The target is acyl-coenzyme A thioesterase 13 from Macrostomum lignano: MAANSAKQLAKLGQCLQKFCKTTDFNRVMAKAVPVACTKNTCTVELAIDTEHANTYGTLHGGLTASLVDTMTTMALVANDSPPGVSVELSVSYMRPAAVGSTLLIHSEIVKLGKSMAFLTSEFRDKESGKLIATGKHIKHL

The starting design is a minibinder of 92 residues: GIIFYNKRPRPKDPELREIFELLEEFAREYPNVDVYFEEVPEESDFFNLRYVKNVAEAFIEELEEDDDDDDDETVEFPVKGFLIRLQRRKKS

Predicted complex (target, then binder):
Amino acid sequence: MAANSAKQLAKLGQCLQKFCKTTDFNRVMAKAVPVACTKNTCTVELAIDTEHANTYGTLHGGLTASLVDTMTTMALVANDSPPGVSVELSVSYMRPAAVGSTLLIHSEIVKLGKSMAFLTSEFRDKESGKLIATGKHIKHL
Amino acid sequence: GIIFYNKRPRPKDPELREIFELLEEFAREYPNVDVYFEEVPEESDFFNLRYVKNVAEAFIEELEEDDDDDDDETVEFPVKGFLIRLQRRKKS
Repeated sequence: MAANSAKQLAKLGQCLQKFCKTTDFNRVMAKAVPVACTKNTCTVELAIDTEHANTYGTLHGGLTASLVDTMTTMALVANDSPPGVSVELSVSYMRPAAVGSTLLIHSEIVKLGKSMAFLTSEFRDKESGKLIATGKHIKHL
Repeated sequence: GIIFYNKRPRPKDPELREIFELLEEFAREYPNVDVYFEEVPEESDFFNLRYVKNVAEAFIEELEEDDDDDDDETVEFPVKGFLIRLQRRKKS
């Protein structure tokens, strides 16, 4: 089991600040909090508030996709890799996440080649552990 | 361990004040860990007490798992206009 790295976790925080402290769309992810980082994984948590929700008061599916995009890229960058450009992004939705809940978003580098990176993410409700969504992201480096 | 900061006025932000208090208590709890606060011109409003706690906890986990061969061990991270550094003292 890979050990948690304070240096990588600090770098994850710096990367999130740089990418999400903006006036553009990425600001909707600015409240994500780094929790853990290993050599090839990172975990953030996000408390779901009304700014993250659809009209039904649950996590907006488009934001879920954006979180897959950004958080898998953060796992790549925290591992000292270039961020690359997206080739494929996919999301599978299993359960809603209501306003007031907190998500754990675990992202992993599945394979890191010379020109391509294969990444996944997994969204779980922090309190119950139930699976909310999964994502896949393929990037050209 | 020892807490180092510049002689700038005390932070105005209540959450930053809580972060300083957390790290001051952390330094008292872990005698071999020094904490540095350096005011920087670049602001960061997005990271908070929980982020700081998570980094500090990871740092301690690393110290408990490390062989005693490292010369020093340091992590730096920005929070709310400060660069914070946690540093293990190597002297035995």

The site runs along a target helix, from A6 to Q17, and extends to nearby strand residues, including P34 and E45. The binder meets it with a loop, its second helix and its third strand. All the structures and outcomes here are computed predictions, and none has been checked by experiment. Each step mutates the working design, the best one found up to that point, and is compared with it.

## Step 1: F77D+P78K

We need a binder at least as good as the working design. Does F77D+P78K clear that bar? No, it is predicted to fall short.

Both positions lie on the binder's third strand, where F77 grazes the target's A10 and Q14, and P78 rests against Q14. The variant has no reliable modelled pose, so we cannot read its new contacts. Putting charges against this uncharged patch may be costly, but we cannot separate the two mutations.

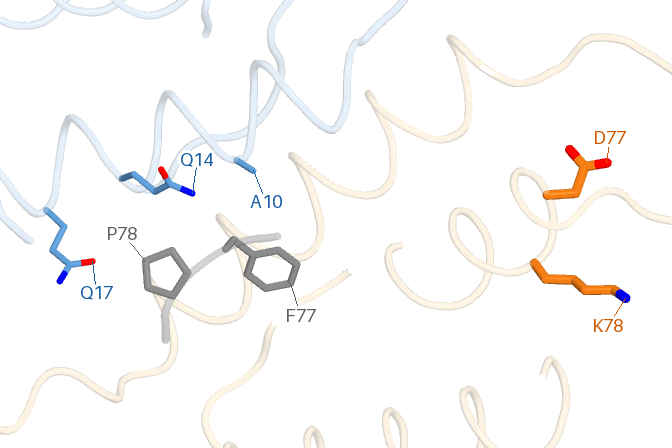
P78K and F77D near the target's A10, Q14 and Q17, with the variant laid onto the earlier pose, old side chains in gray, new ones in orange and target residues in blue. The close-ups each come from a single predicted structure, whose polar contacts are dashed; the discussion ignores those that don't recur across predictions.

## Step 2: D45E+E65Y+F77M

Does D45E+E65Y+F77M help, hurt or make no difference? The prediction is roughly neutral.

In the binder's loop, position 45 goes from brushing the target's K21 to hydrogen bonding with it through the binder's backbone. On the second helix, Y65 lies against the target's A3, which E65 only skimmed. Meanwhile M77 gives up the light contact that F77 had. Small gains and losses may cancel, or none may matter much. We keep the starting design.

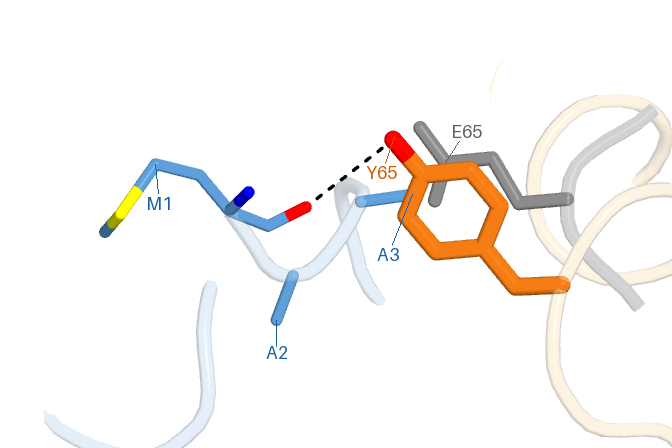
E65Y beside the target's M1, A2 and A3.

## Step 3: F47L+A58H+F77L

Is F47L+A58H+F77L worse at binding than the working design? Yes, it is predicted to be worse.

The binder's loop residue F47 covers the target's G13 and Q17, while A58, on the second helix, sits against the target's N4 and A6. No dependable pose emerges for the variant. Leucine may fill less of the space over the glycine, and histidine may crowd a spot that fits alanine. Either is plausible, and the loss of the F77 ring could also contribute.

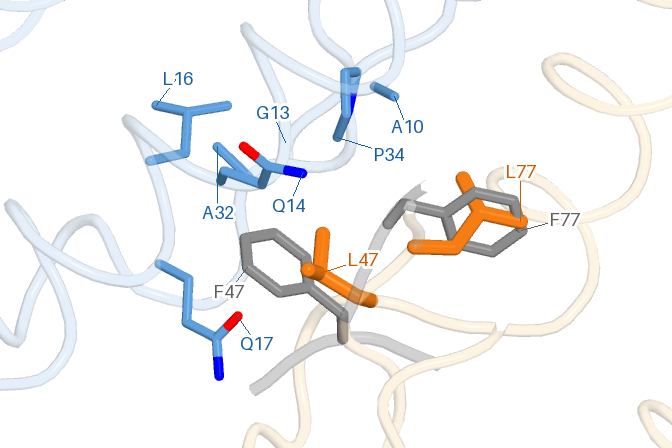
F47L and F77L with the target's A10, G13, Q14, Q17 and neighboring residues.

## Step 4: R50Y+T74Y

Which binds more tightly, the R50Y+T74Y variant or the working design? Neither; they look equivalent in the prediction.

R50, on the binder's second helix, forms a salt bridge with the target's E45 but also lies near its positively charged K126. Tyrosine replaces the bridge with a hydrogen bond, leans on the target's V33 and E45, and removes the repulsion, which may be an even trade. On the third strand, Y74 only grazes the target's K7, as T74 did. Neither mutation is kept.

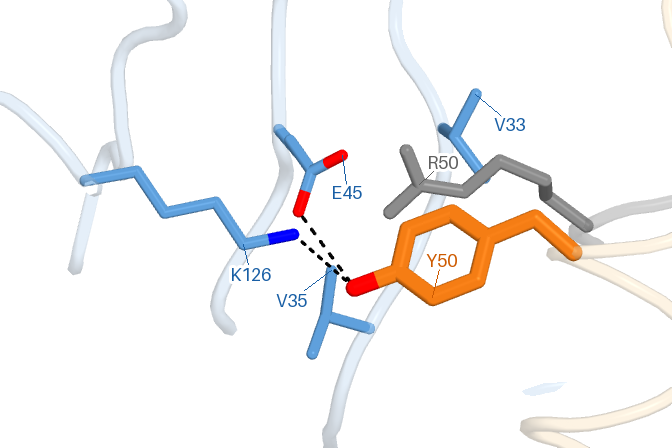
R50Y among the target's V33, V35, E45 and K126.

## Step 5: V75S

Does V75S at least hold the level of the working design? No, its predicted binding falls short.

V75, on the binder's third strand, packs against the target's A6. With serine there, the model cannot place the binder with confidence. Valine offers a branched, nonpolar surface and favors strands, whereas serine is small and polar, so the mutation probably costs packing, strand stability or both.

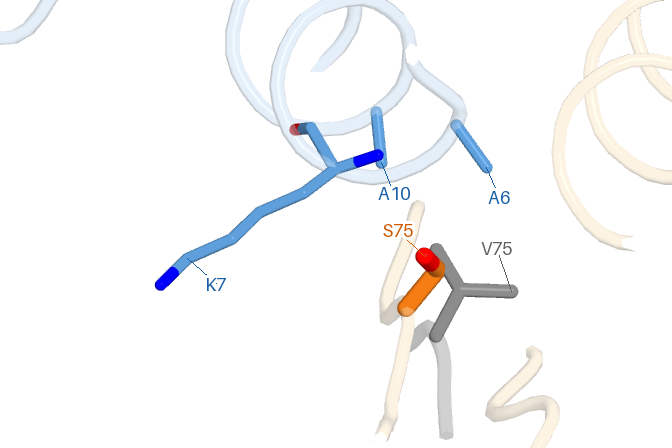
V75S next to the target's A6, K7 and A10.

## Step 6: F47E+F77D

How should we rate F47E+F77D: helpful, harmful or neutral? It is predicted to hurt.

The binder trades two aromatic rings for acids, one over the target's G13 and Q17 and the other near its A10 and Q14. The resulting pose is too uncertain to interpret. Burying a carboxylate without a charged partner is generally expensive. Both variants that replace F47 have fared worse, though each also changes position 77, so the case for F47 is indirect.

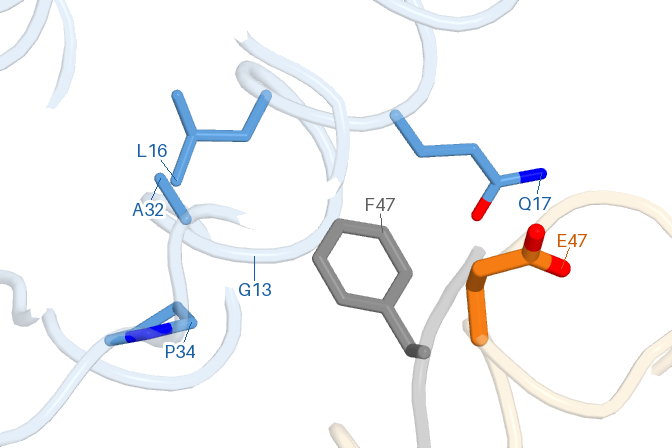
F47E near the target's G13, L16, Q17, A32 and P34, with the variant laid onto the earlier pose.

## Step 7: F59N

Does F59N bind less well than the working design? Yes, the prediction is weaker binding.

F59 reaches from the binder's second helix to the target's A6, and the asparagine variant settles into no trustworthy pose. A small amide cannot supply the ring's hydrophobic surface. Together with step 5, this suggests that the target's A6 needs nonpolar neighbors, although F59 may also support the binder's own fold.

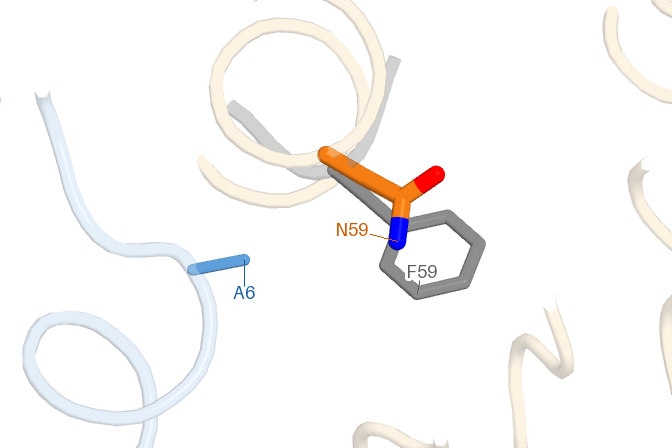
F59N beside the target's A6.

## Step 8: E24R+F46W

Set E24R+F46W beside the working design: which binds more tightly? The variant does, by prediction.

In the binder's loop, F46 lay against the target's A30, and the larger W46 lies against Q17. The binder's N54 also loses its packing on the target's V35. Position 24, on the first helix, has no lasting contact with the target in either form. The broad indole ring is the more obvious explanation, but the charge reversal could act indirectly. Both mutations enter the working design.

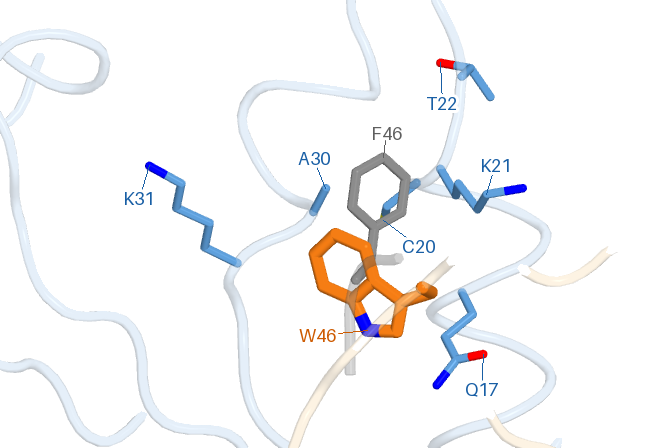
F46W with the target's Q17, A30 and surrounding residues.

## Step 9: P78Q

Can P78Q meet the standard of the new working design? Yes, and it is predicted to surpass it by a wide margin.

P78 packed against the target's Q14, whereas Q78 uses its backbone to hydrogen bond with the target's Q17. Proline has no backbone NH and fits poorly in many strands, so replacing it may free the third strand to meet the target's glutamines. Lysine also removed this proline in step 1, without benefit, but it brought a charge and came with F77D. We carry P78Q forward.

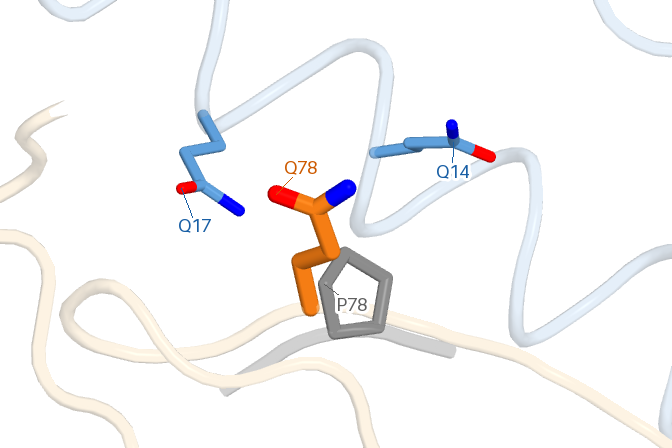
P78Q near the target's Q14 and Q17.

## Step 10: V55A

Is V55A a help, a harm or neither? It is predicted to hurt badly.

V55, on the binder's second helix, fits against the target's L9 and A10, while alanine only just reaches A6 and L9. The binder's loop is affected too: S44 loses its hydrogen bond to the target's Q17, W46 its packing on G13, and N48 its hydrogen bond to the backbone of A32, although N48 gains contact with V33. Removing two methyl groups apparently leaves a gap that unsettles the wider interface.

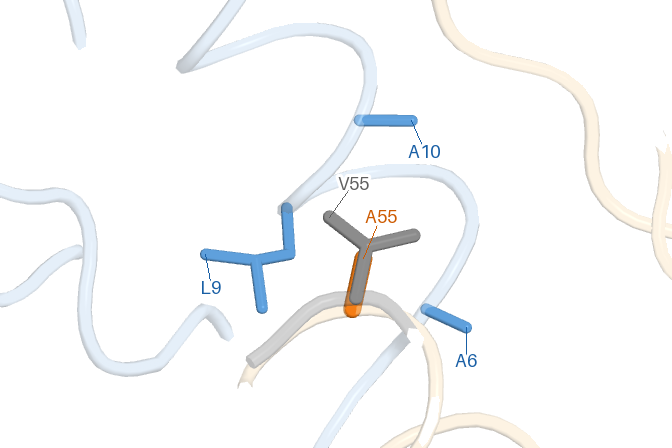
V55A facing the target's A6, L9 and A10.

## Step 11: R50K

Is R50K a poorer binder than the working design? No, the two are predicted to be about equal.

Lysine preserves both the salt bridge to the target's E45 and the packing on V33 that the binder's R50 now makes. The close approach to the target's K126 disappears, and the binder's N48 picks up contact with V33. Arginine's particular shape seems unnecessary here, but with no clear gain, R50 stays.

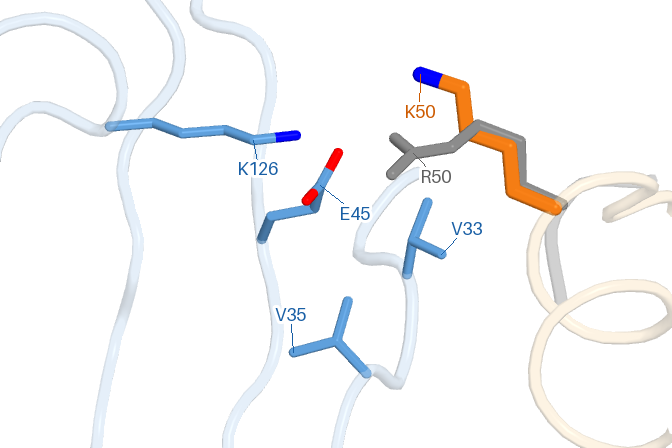
R50K among the target's V33, V35, E45 and K126.

## Step 12: E18Q+E65G+L86F

Which holds the target more tightly, E18Q+E65G+L86F or the working design? The prediction favors the variant.

These positions lie on the binder's first helix, second helix and fourth strand, and none touches the target consistently before or after. The contact gained is elsewhere, with the binder's F77 now packing on the target's Q14. A subtle adjustment of the fold is possible, but the contacts do not tell us which mutation matters or why. All three are carried forward.

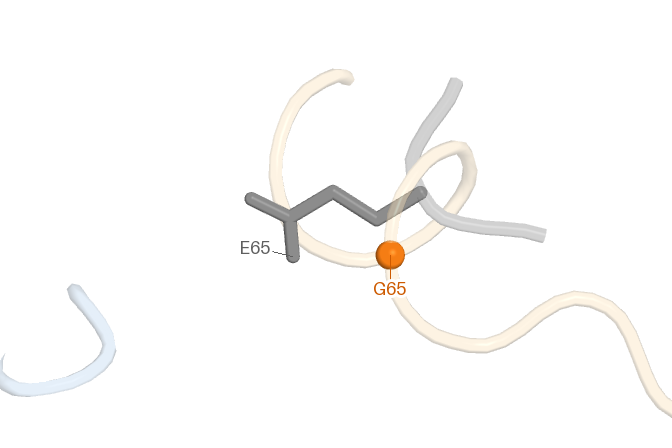
E65G, with no target residue near enough to be drawn.

## Step 13: N32E

We again want something no worse than the working design. Does N32E qualify? Yes, it is predicted to match it.

Position 32 is in a binder loop, and neither asparagine nor glutamate stays in contact with the target. The added charge probably just faces water. The working design is unchanged.

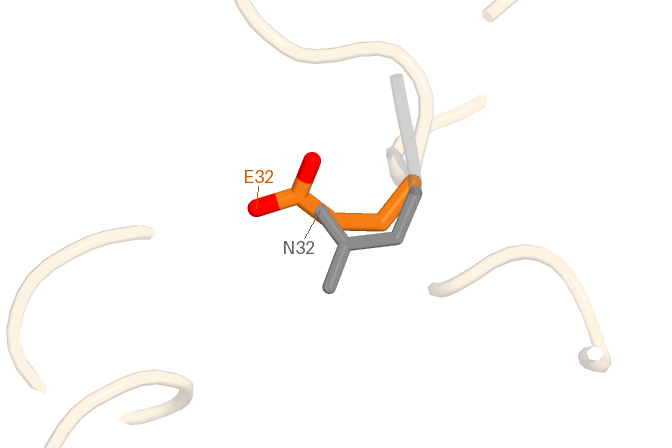
N32E, with no target residue in drawing range.

## Step 14: A58P

Does A58P help, hurt or leave things level? The predicted harm is large.

The binder's A58 packs on the target's A6, and proline touches both S5 and A6. Elsewhere, the binder's W46 gains contact with the target's A30. Yet the binder loses the hydrogen bonds from N48 to the backbone of the target's A32 and from Y51 to Q14, along with R50's packing on V33. Proline interrupts helical hydrogen bonding, so it probably distorts the second helix, outweighing any local contact it adds.

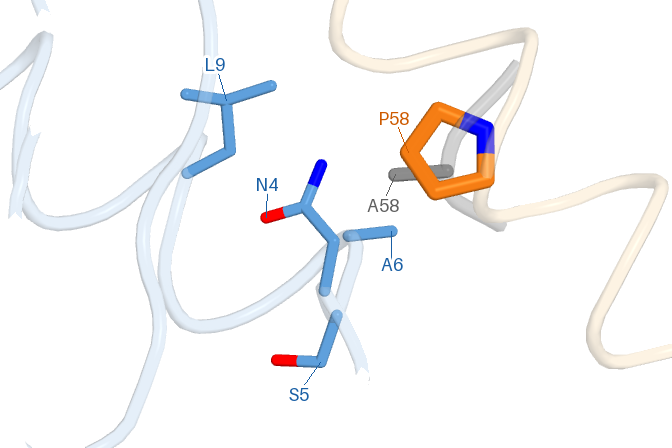
A58P against the target's N4, S5, A6 and L9.

## Step 15: N32E+R50Q+V79I

Does N32E+R50Q+V79I bind worse than the working design? No, it is predicted to be roughly equivalent.

The binder's Q50 still rests on the target's V33, but loses both the salt bridge to E45 and the repulsion from K126. Of the other binder residues, E32 remains out of contact, I79 on the third strand skims the target's Q17, and W46 gains packing on A30. As in step 4, the bridge appears dispensable, perhaps because attraction and repulsion partly offset each other. We keep none of these mutations.

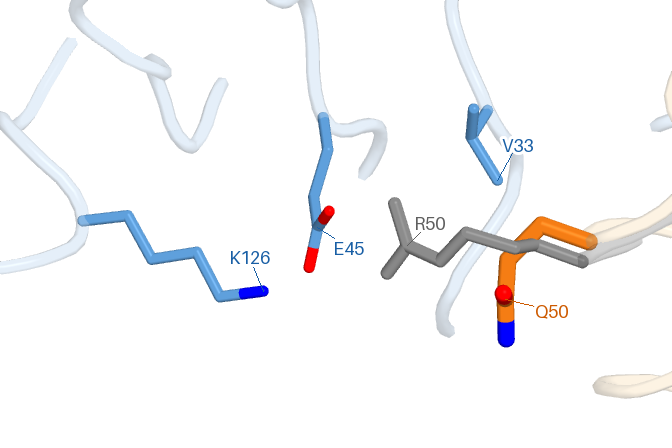
R50Q near the target's V33, E45 and K126.

## Step 16: F82Y

Between F82Y and the working design, which is the tighter binder? Neither, as far as the prediction can tell.

This residue belongs to the binder's fourth strand and makes no persistent contact with the target, with or without the hydroxyl. Keeping the ring presumably preserves its role in the fold. F82 stays.

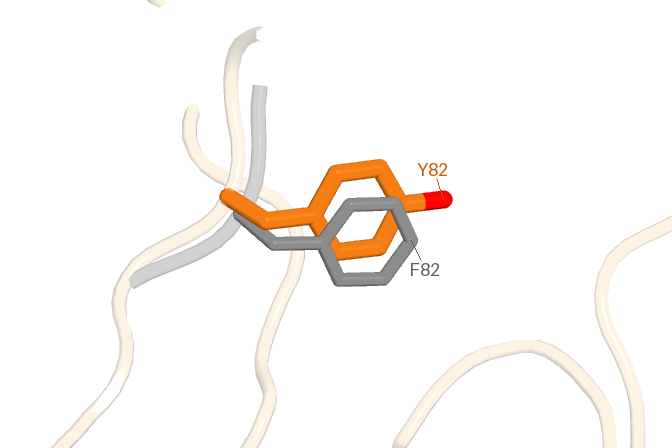
F82Y, with no target residue close enough to appear.

## Step 17: D72E

Does D72E reach the bar set by the working design? Yes, it draws level in the prediction.

D72, in a binder loop, hardly reaches the target's K7, while the longer glutamate forms a salt bridge with it. Water competes for such charges and flexible side chains lose freedom on pairing, which may explain why the bridge brings no clear gain. We retain D72.

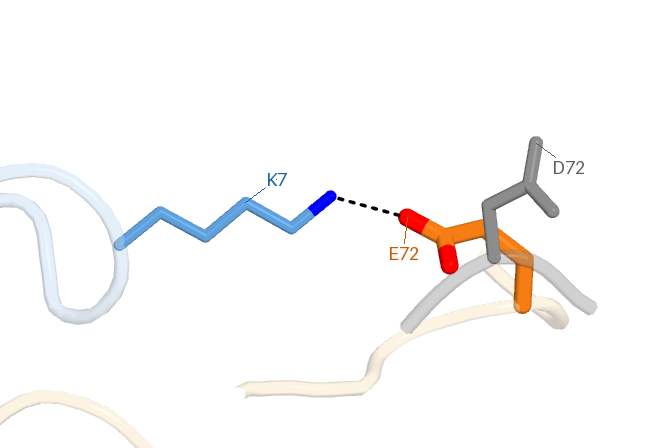
D72E and the target's K7.

## Step 18: E62Q

What about E62Q: helpful, harmful or neutral? It is predicted to be neutral.

On the binder's second helix, glutamine reproduces what glutamate does, packing on the target's S5 and A6 and hydrogen bonding to the backbone of A6. The binder's F77 loses contact with the target's Q14 at no evident cost. Shape and hydrogen bonding seem to matter more than charge at position 62, and E62 stays.

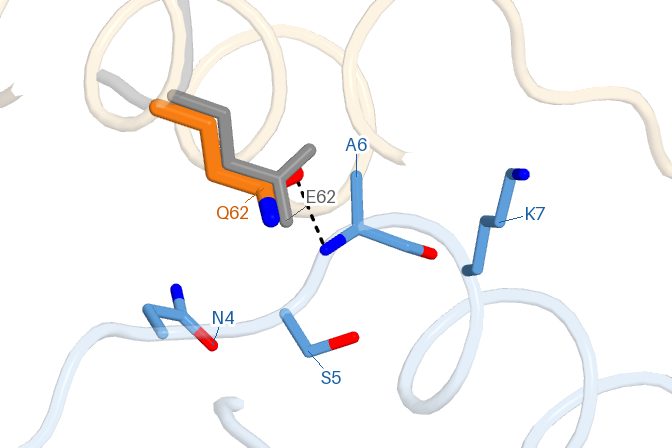
E62Q beside the target's N4, S5, A6 and K7.

## The final design

The best design overall comes from step 12 and carries E18Q+E24R+F46W+E65G+P78Q+L86F: GIIFYNKRPRPKDPELRQIFELLREFAREYPNVDVYFEEVPEESDWFNLRYVKNVAEAFIEELEGDDDDDDDETVEFQVKGFLIRFQRRKKS

It is predicted to bind far better than the starting design, and its interface is modelled with confidence.

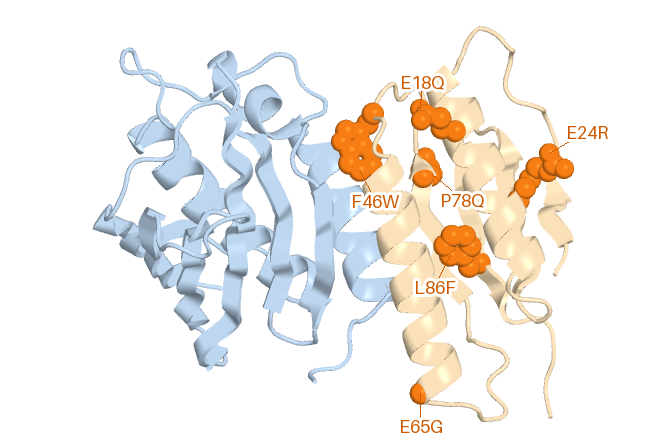
The whole final complex, with the target in pale blue, the binder in pale orange and the side chains that differ from the start as orange spheres.

So what does this target want from a binder? The predictions favor close nonpolar packing along the target's A6, L9 and A10, supplied by the binder's V55, F59 and V75, with a small, helix-friendly alanine at 58. The binder's Y51 covers the target's A10, G13 and P34 and hydrogen bonds to Q14, while S44, N48 and N54 add further hydrogen bonds, though none of these four was varied.

Near the target's Q14 and Q17, the predictions favor glutamine over proline at binder position 78, whose backbone bonds to Q14 in the final model. They also lean toward tryptophan at 46, phenylalanine at 47 and a large nonpolar residue at 77, on the weaker evidence of combined mutations.

Charge at the edges appears to matter less. Binder position 50 accepts arginine, lysine, tyrosine or glutamine, position 62 accepts an acid or an amide, and a salt bridge to the target's K7 adds no clear benefit. The predictions argue against shrinking V55, putting small polar residues at 59 or 75, placing proline at 58 and, more tentatively, introducing acids at 47 and 77.